# Substitutions in a Minibinder Against a Transglycosylase SLT Domain Protein

The target is a transglycosylase SLT domain-containing protein from Streptomycetaceae.

Target sequence (possibly one domain of the protein): MERTSKPSYPDNLNGWVAEAVDVMRTRGIPGSAAAIHVAIEHESGGDPDATNYDDLNARAKNNSRGLMQVVPTTFRAYHVPGTSWDITDPVANICAACAYAADTYGSIDNVVATRCGGKCWKGY

Starting binder sequence: QSVRELAEEVLRLLREGGERPEAFVDALDRFAREASRRDDEAGRRLARRFYPIAEHHPKLAPYL

Here is the predicted structure of the unmutated complex.
């Protein structure tokens, strides 16, 4: 038995987002599950293995990866303690993306708001 | 190695003007990982400054 118990999360998109939000709350990283879901749908369609081969980052060998399409240098710079160092790990990817969004835009919710709630999506 | 010592190594390699780019990338990776492992907020903030500097450095960027 562990000293502390943690919530059980389903091994699916909803579970990954819920776990990431809990980690973010512990770390003081702002972001709602709703905003994260909007970003994920636009960035990867919910595929944790998504890789973008056609953008400027791809040409610099810094391909956007994972649920929120985080570039490797951003992932390393914004790595959230206690999460995996695997950029395709759903929880680690979401957490790093939201930490980056917090620093750059104030929050992932602000990113979504400036994309018309998702209706006029452009990257972030 | 302490987070401070790792940061100093990154700075030393950066002051060399990117002459040892593979050593720099290894040092930066070790620094970022140790700052995260120790939950060292100042170290993490510093790593966030190093990566953009390296990304815009013509000798270092290709090795990131």
């Amino acid at each position: 038995m562990e000293r502390t118990s943690k919530p059980s999360y389903p091994d699916n998109l909803n579970g990954w987002v819920a776990e990431a939000v809990d980690v973010m709350r512990t770390r003081g990283i702002p972001g709602s599950a709703a905003a994260i879901h909007v970003a994920i749908e636009h960035e990867s369609g919910g595929d944790p293995d998504a890789t973008n081969y056609d953008d400027l980052n791809a040409r610099a060998k810094n391909n956007s990866r994972g649920l929120m399409q985080v570039v490797p240098t951003t992932f390393r710079a914004y790595h959230v303690p206690g999460t995996s160092w695997d950029i395709t790990d759903p929880v680690a990817n979401i957490c790093a993306a939201c930490a980056y969004a917090a620093d750059t835009y104030g929050s992932i919710d602000n990113v979504v708001a400036t994309r018309c709630g998702g209706k006029c999506w452009k990257g972030y | 190695q302490s987070v401070r010592e790792l940061a100093e190594e990154v700075l030393r390699l950066l002051r060399e003007g990117g002459e040892r780019p593979e050593a720099f990338v290894d040092a930066l990776d070790r620094f970022a990982r140790e700052a995260s492992r120790r939950d060292d907020e100042a170290g993490r903030r510093l790593a966030r400054r190093f990566y953009p500097i390296a990304e815009h450095h013509p000798k270092l960027a290709p090795y990131l």

All structures and changes in binding described here are predicted, not measured.

## 1. R33->E/A47->V

Predicted binding by the R33->E/A47->V variant far surpasses that of the starting design. In the binder's second helix, R33 only packs against target W85, whereas E33 also forms a salt bridge with target R76. V47, in the third helix, brushes target R76 and A77. Binder D29 now pairs with R76 too, and binder S36 meets W85. Removing positive charge near R76 plausibly helps, although neither substitution is tested alone. This variant becomes the parent, the best design so far, on which subsequent variants are built.

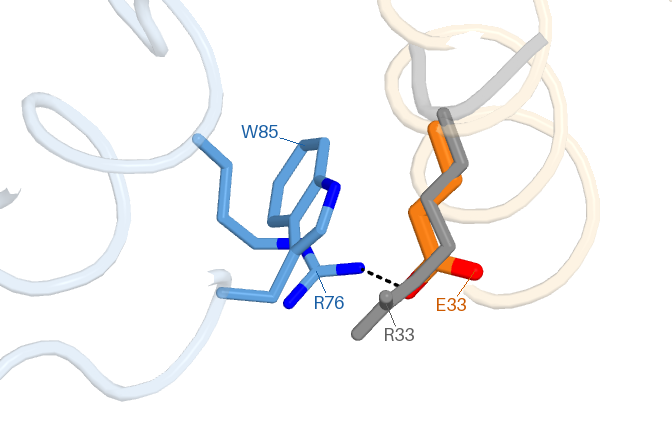
R33->E beside target R76 and W85, with the old side chain gray, the new one orange and target residues blue. Here and below, any dashes link polar atoms that lie close in one sampled model; the text goes by what most predictions agree on, which may be fewer bonds.

## 2. D39->W

The D39->W variant's predicted binding falls far short of the parent's. D39, in the loop between the binder's second and third helices, forms a salt bridge with target R27 and rests against P81. Tryptophan removes the charge and adds bulk, and either could explain why no reliable bound arrangement emerges.

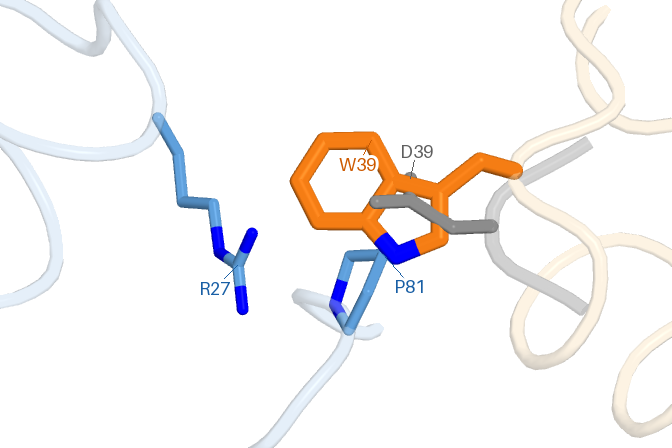
D39->W with target R27 and P81.

## 3. R44->F

With R44->F, the binder's predicted affinity falls sharply. R44, in the third helix, lies against target P81, close to the like charge of target R27. Phenylalanine removes that repulsion and still touches P81, so the contacts do not explain the loss. A rigid, nonpolar ring may suit this partly polar site poorly.

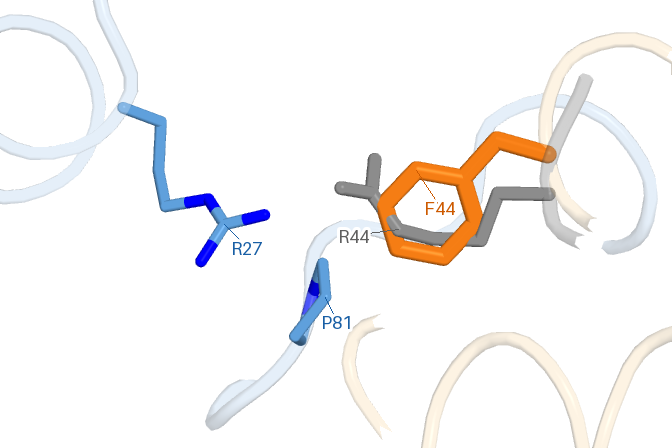
R44->F with target R27 and P81.

## 4. E33->L/Y51->R

The substitution set E33->L/Y51->R ranks far below the parent in predicted binding, and its placement on the target is uncertain. Leucine cannot keep E33's salt bridge to target R76. In the third helix, arginine replaces a ring that lies against target R76 and A77, potentially bringing like charges together. Either change could be responsible.

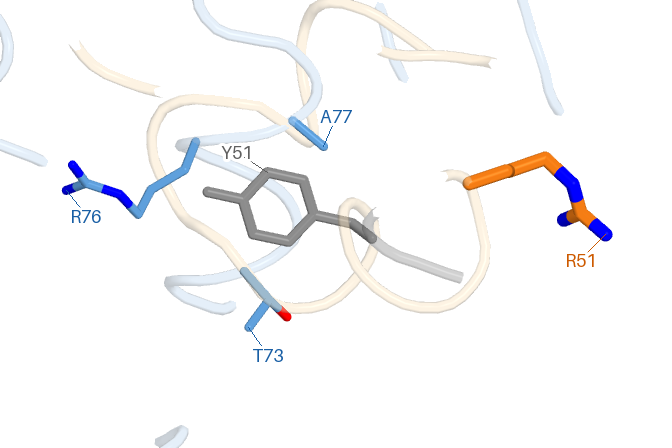
Y51->R with target T73, R76 and A77, the variant superimposed on the earlier design's pose.

## 5. S36->P/R44->S

Following S36->P/R44->S, the target is expected to be bound far more weakly than by the parent, and the model settles on no dependable complex. Binder S36 hydrogen-bonds to target H79 and touches W85. Proline lacks the hydroxyl and may distort the second helix, while serine at 44 may be too short to cover target P81.

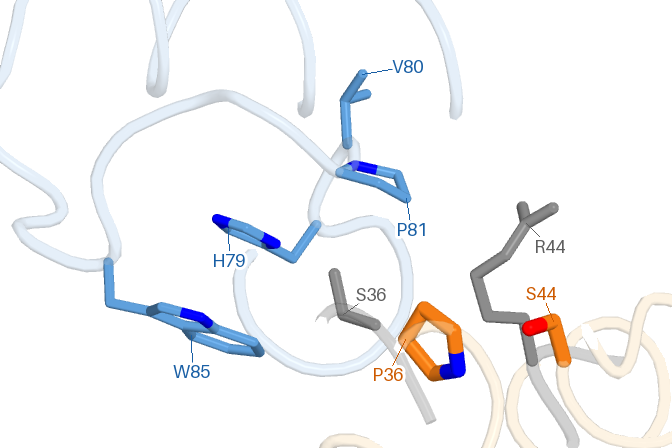
S36->P/R44->S with target H79, V80, P81 and W85.

## 6. E33->H/E55->Y

The E33->H/E55->Y variant, set against the parent, is a much weaker predicted binder. Histidine gives up the negative charge facing target R76, and tyrosine puts a large ring where E55, in the third helix, hydrogen-bonds to target T73. With no trustworthy pose, the two effects cannot be separated.

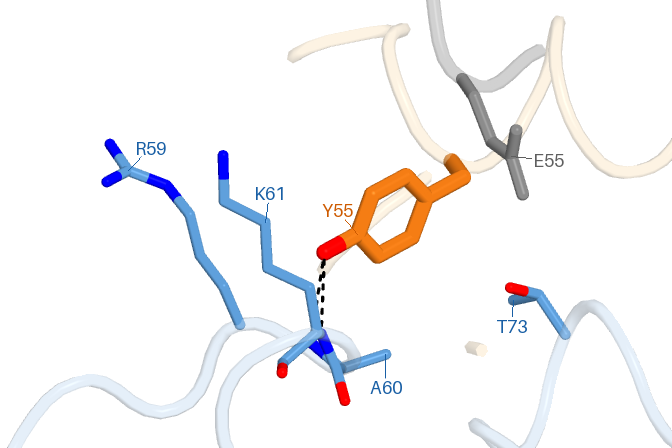
E55->Y with target R59, A60, K61 and T73.

## 7. D39->E/Y51->I

Computed binding by the D39->E/Y51->I variant trails that of the parent by a wide margin, and the docking is unresolved. Glutamate keeps the charge facing target R27 but lengthens the side chain. Branched isoleucine probably cannot reproduce tyrosine's flat contact with target R76 and A77.

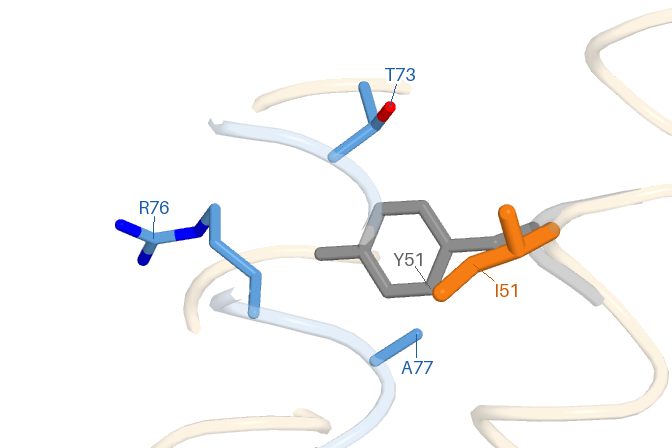
Y51->I with target T73, R76 and A77, the variant overlaid on the earlier design's pose.

## 8. R44->Q

The R44->Q variant's predicted binding outperforms the parent's. Glutamine keeps the contact with target P81, removes the positive charge near R27 and adds a hydrogen bond to the backbone of target H79. Phenylalanine also removes the charge, so the advantage probably lies in a flexible, polar side chain that reaches this backbone.

Binder A32 now meets target R76, and binder S36 packs against H79. Binder Y51 leaves R76 and E33 loses its salt bridge, which therefore appears dispensable. This variant becomes the parent.

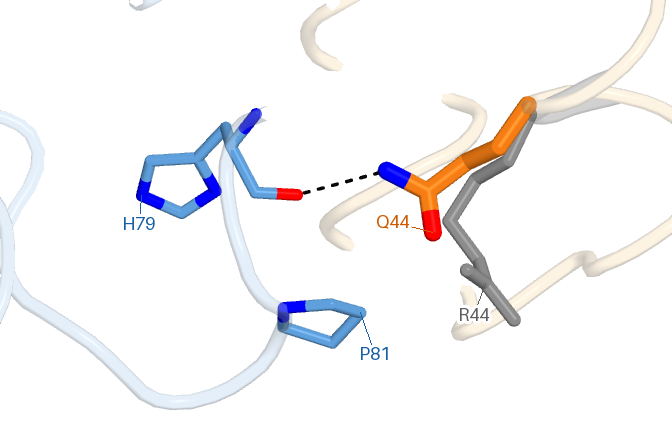
R44->Q with target H79 and P81.

## 9. Y51->F

When the binder is modified by Y51->F, its computed affinity falls. Tyrosine lies against target T73 and A77, whereas phenylalanine lies against R76 and A77. Binder D29 and A32 lose their packing on R76, as does S36 on H79. The hydroxyl may help position the ring, although it shows no hydrogen bond in the parent.

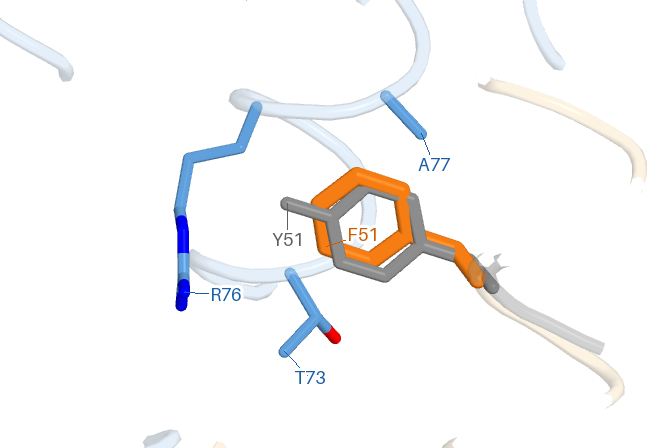
Y51->F with target T73, R76 and A77.

## 10. V10->A/L64->I

The pair V10->A/L64->I stands below the parent in predicted binding. Position 10, in the first helix, makes no lasting target contact with either side chain. The C-terminal L64 grazes target T73, and isoleucine grazes T73 and A60. These faint contacts do not explain the decline, though alanine might loosen the binder's own packing.

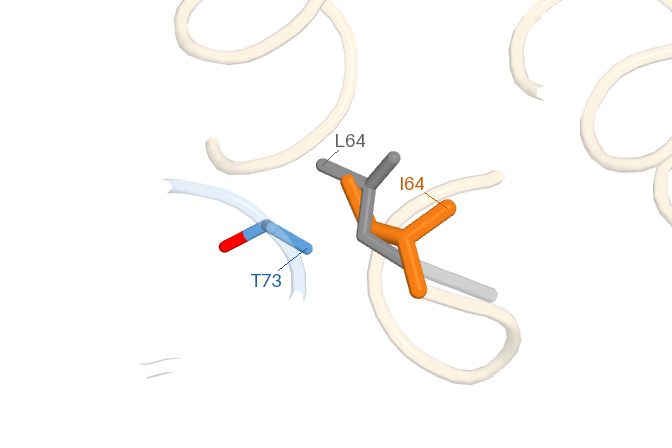
L64->I with target T73.

## 11. A32->G/L64->I

After A32->G/L64->I, the target is predicted to be held much less tightly than by the parent. A32, in the second helix, packs against target R76, whereas glycine only skims W85. Position 64 keeps its light touch on target T73. The lost methyl contact may matter, but its effect is not separated from that of isoleucine.

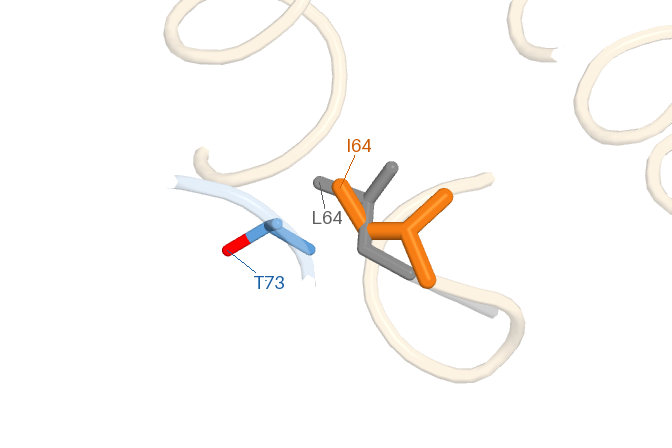
L64->I beside target T73.

## 12. L46->R/P52->K

The L46->R/P52->K variant is predicted to bind about as well as the parent. Neither of these third-helix positions holds a steady target contact before or after, which is consistent with the unchanged outcome. The parent is retained.

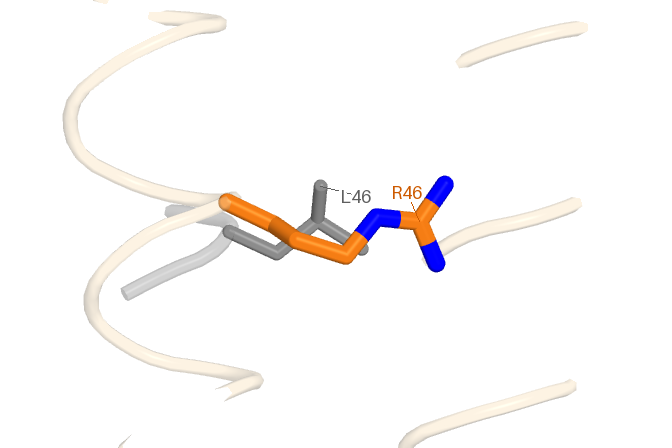
L46->R, with no target residue near enough to be drawn.

## 13. R20->N/L64->I

Modelled binding by the R20->N/L64->I variant trails that of the parent. Binder loop position 20 stays off the target, and I64 lightly touches target N62 as well as T73. The contacts offer no clear cause.

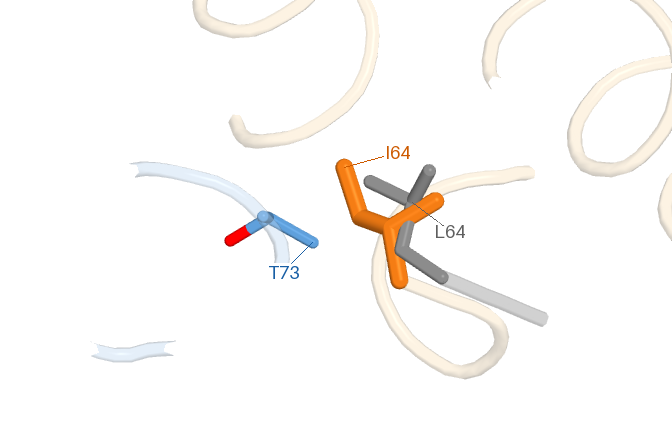
L64->I next to target T73.

## 14. H57->N/L64->I

The H57->N/L64->I variant's predicted binding greatly underperforms the parent's. Binder loop position 57 has no stable target contact either way, and I64 brushes target A60 and T73, which explains little. All four variants carrying L64->I fare worse, casting suspicion on terminal isoleucine, though it is never tested alone.

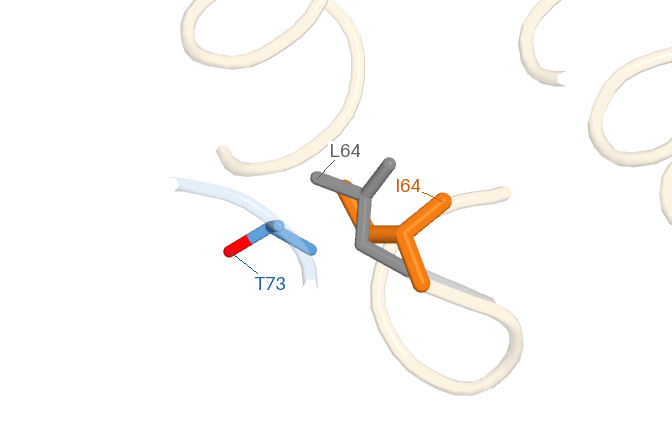
L64->I shown with target T73.

## 15. A32->G/P52->K

With A32->G/P52->K, predicted affinity rises. Where proline makes no steady contact, K52 packs against target D103 and hydrogen-bonds to T104, placing a positive side chain by an acidic one. G32 keeps only a faint touch on target R76. The binder shifts: R48 loses its packing on target A77, but V25 now rests on target R59, and D26 and D29 form salt bridges with that arginine.

Neither substitution brings a gain with its earlier partner. Together they may permit the new pose, with glycine making room and lysine securing the third helix. This variant becomes the parent.

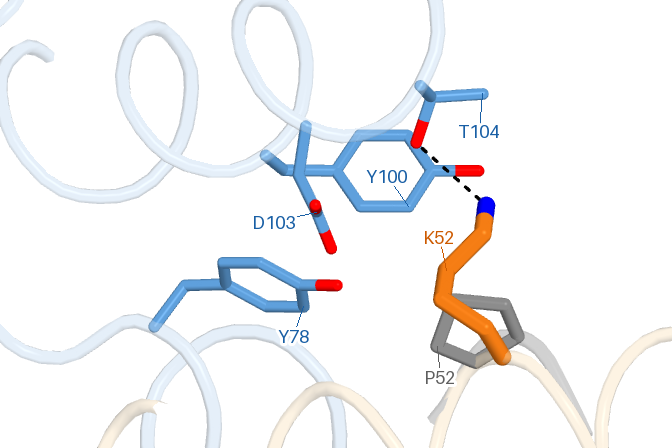
P52->K with target Y78, Y100, D103 and T104, the old binder superimposed on the new pose.

## 16. D26->E/D29->E

The set D26->E/D29->E ranks below the parent in computed binding. Both second-helix aspartates pair with target R59. After lengthening, E26 has no steady contact and E29 holds only target R76. The pose moves, and binder V25 leaves R59 while S36 and R37 lose packing on target H79 and W85. Gains, including E33's restored bridge to R76, do not compensate. Side-chain length evidently matters as well as charge.

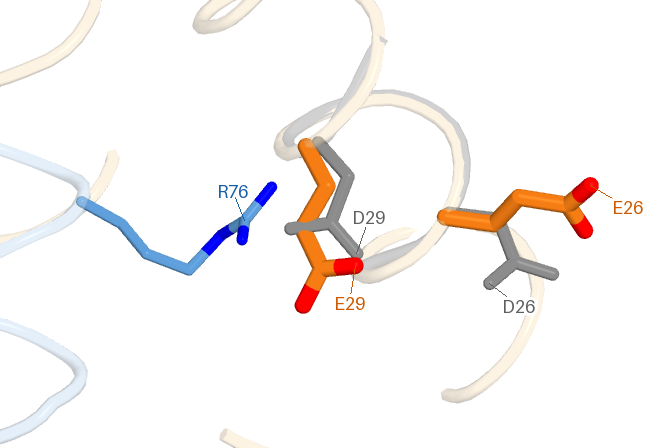
D26->E/D29->E with target R76, the old binder overlaid on the new pose.

## 17. D26->Q

Following D26->Q, the target is expected to be bound less well than by the parent. Neutral, longer glutamine loses the salt bridge to target R59. The binder's tail also loosens, with Y63 leaving R59 and L64 losing a backbone hydrogen bond to target N57. Since glutamate also loses contact here, the site appears to prefer a short acid.

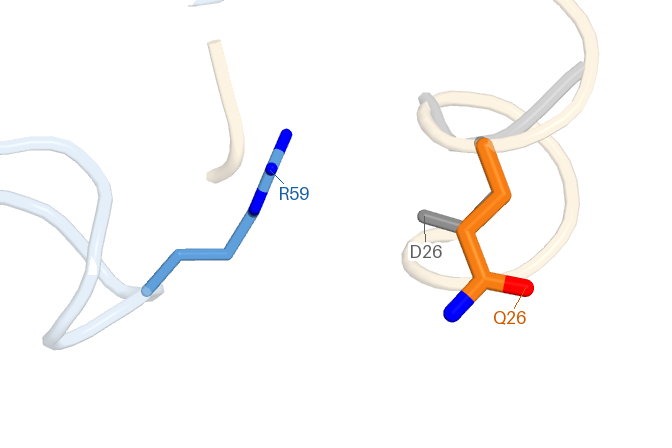
D26->Q with target R59.

## 18. D39->E/K52->D

The D39->E/K52->D variant, compared with the parent, is a far weaker predicted binder. E39 preserves the contacts with target R27 and P81, but D52 loses target D103 and T104, plausibly through shorter reach and repulsion from D103. The binder moves, and V25, D26 and D29 all release target R59.

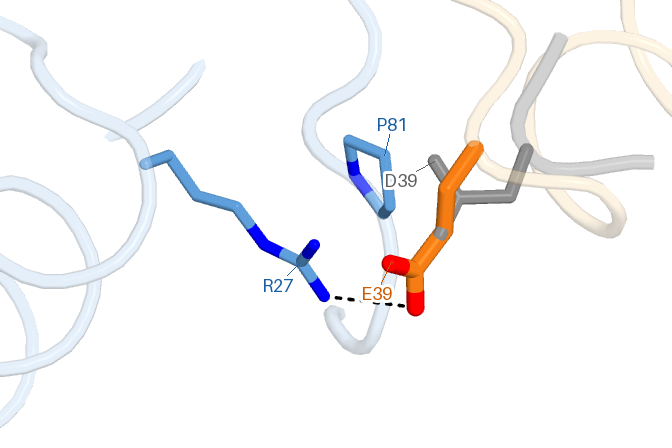
D39->E with target R27 and P81.

## 19. D39->E

Predicted binding by the D39->E variant trails that of the parent. Glutamate still pairs with target R27 and touches P81, yet the pose shifts. Binder R48 regains target A77, while V25, D26 and D29 again lose R59. The extra methylene apparently displaces the binder enough to break distant contacts. The larger loss in variant 18 suggests that K52->D carries its own cost.

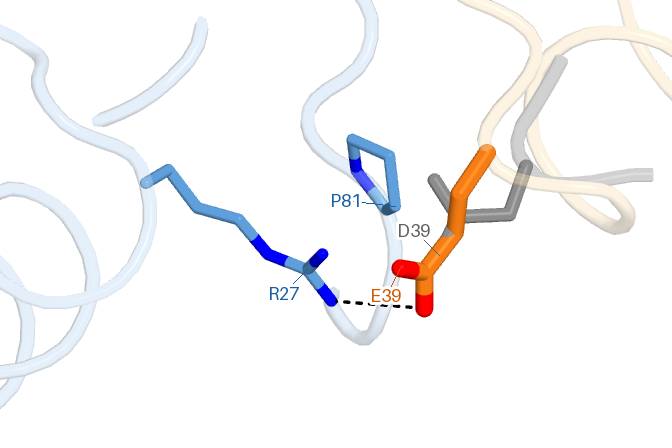
D39->E beside target R27 and P81.

## What the target asks of a binder

The best design is variant 15, which carries A32->G/R33->E/R44->Q/A47->V/P52->K. Its interface is modelled with confidence, and it is predicted to bind far better than the starting design.

Final binder sequence: QSVRELAEEVLRLLREGGERPEAFVDALDRFGEEASRRDDEAGQRLVRRFYKIAEHHPKLAPYL

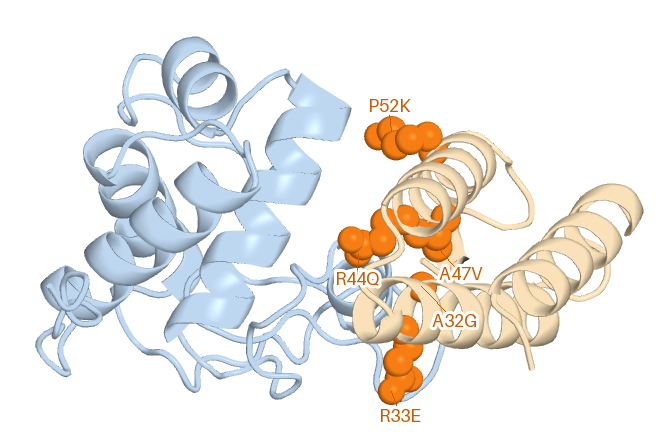
The final complex, with the target pale blue, the binder pale orange and side chains that differ from the start as orange spheres.

The predictions favor short acids facing the target's arginines: binder D26 and D29 at R59, D29 also at R76, and D39 at R27. Binder position 44 suits a neutral amide that covers target P81 and bonds to the H79 backbone. Position 51 suits tyrosine, which in the final pose lies among target T73, T74, A77, Y78 and Y100 and hydrogen-bonds to T74. Lysine at 52, in company with glycine at 32, reaches target D103 and T104.

Less directly tested support comes from binder E33, S36 and R37 around target W85, V47 and R48 around A77 to H79, and E55 at Y100. The binder's tail adds backbone hydrogen bonds to target N57, A58 and N62.

The predictions argue against lengthening the aspartates, placing aromatic bulk at 39 or 44, replacing Y51 or putting an acid at 52. Less certainly, they disfavor proline at 36 and isoleucine at 64. Even a substitution that keeps its local contacts can lower predicted binding if it moves the binder away from target R59.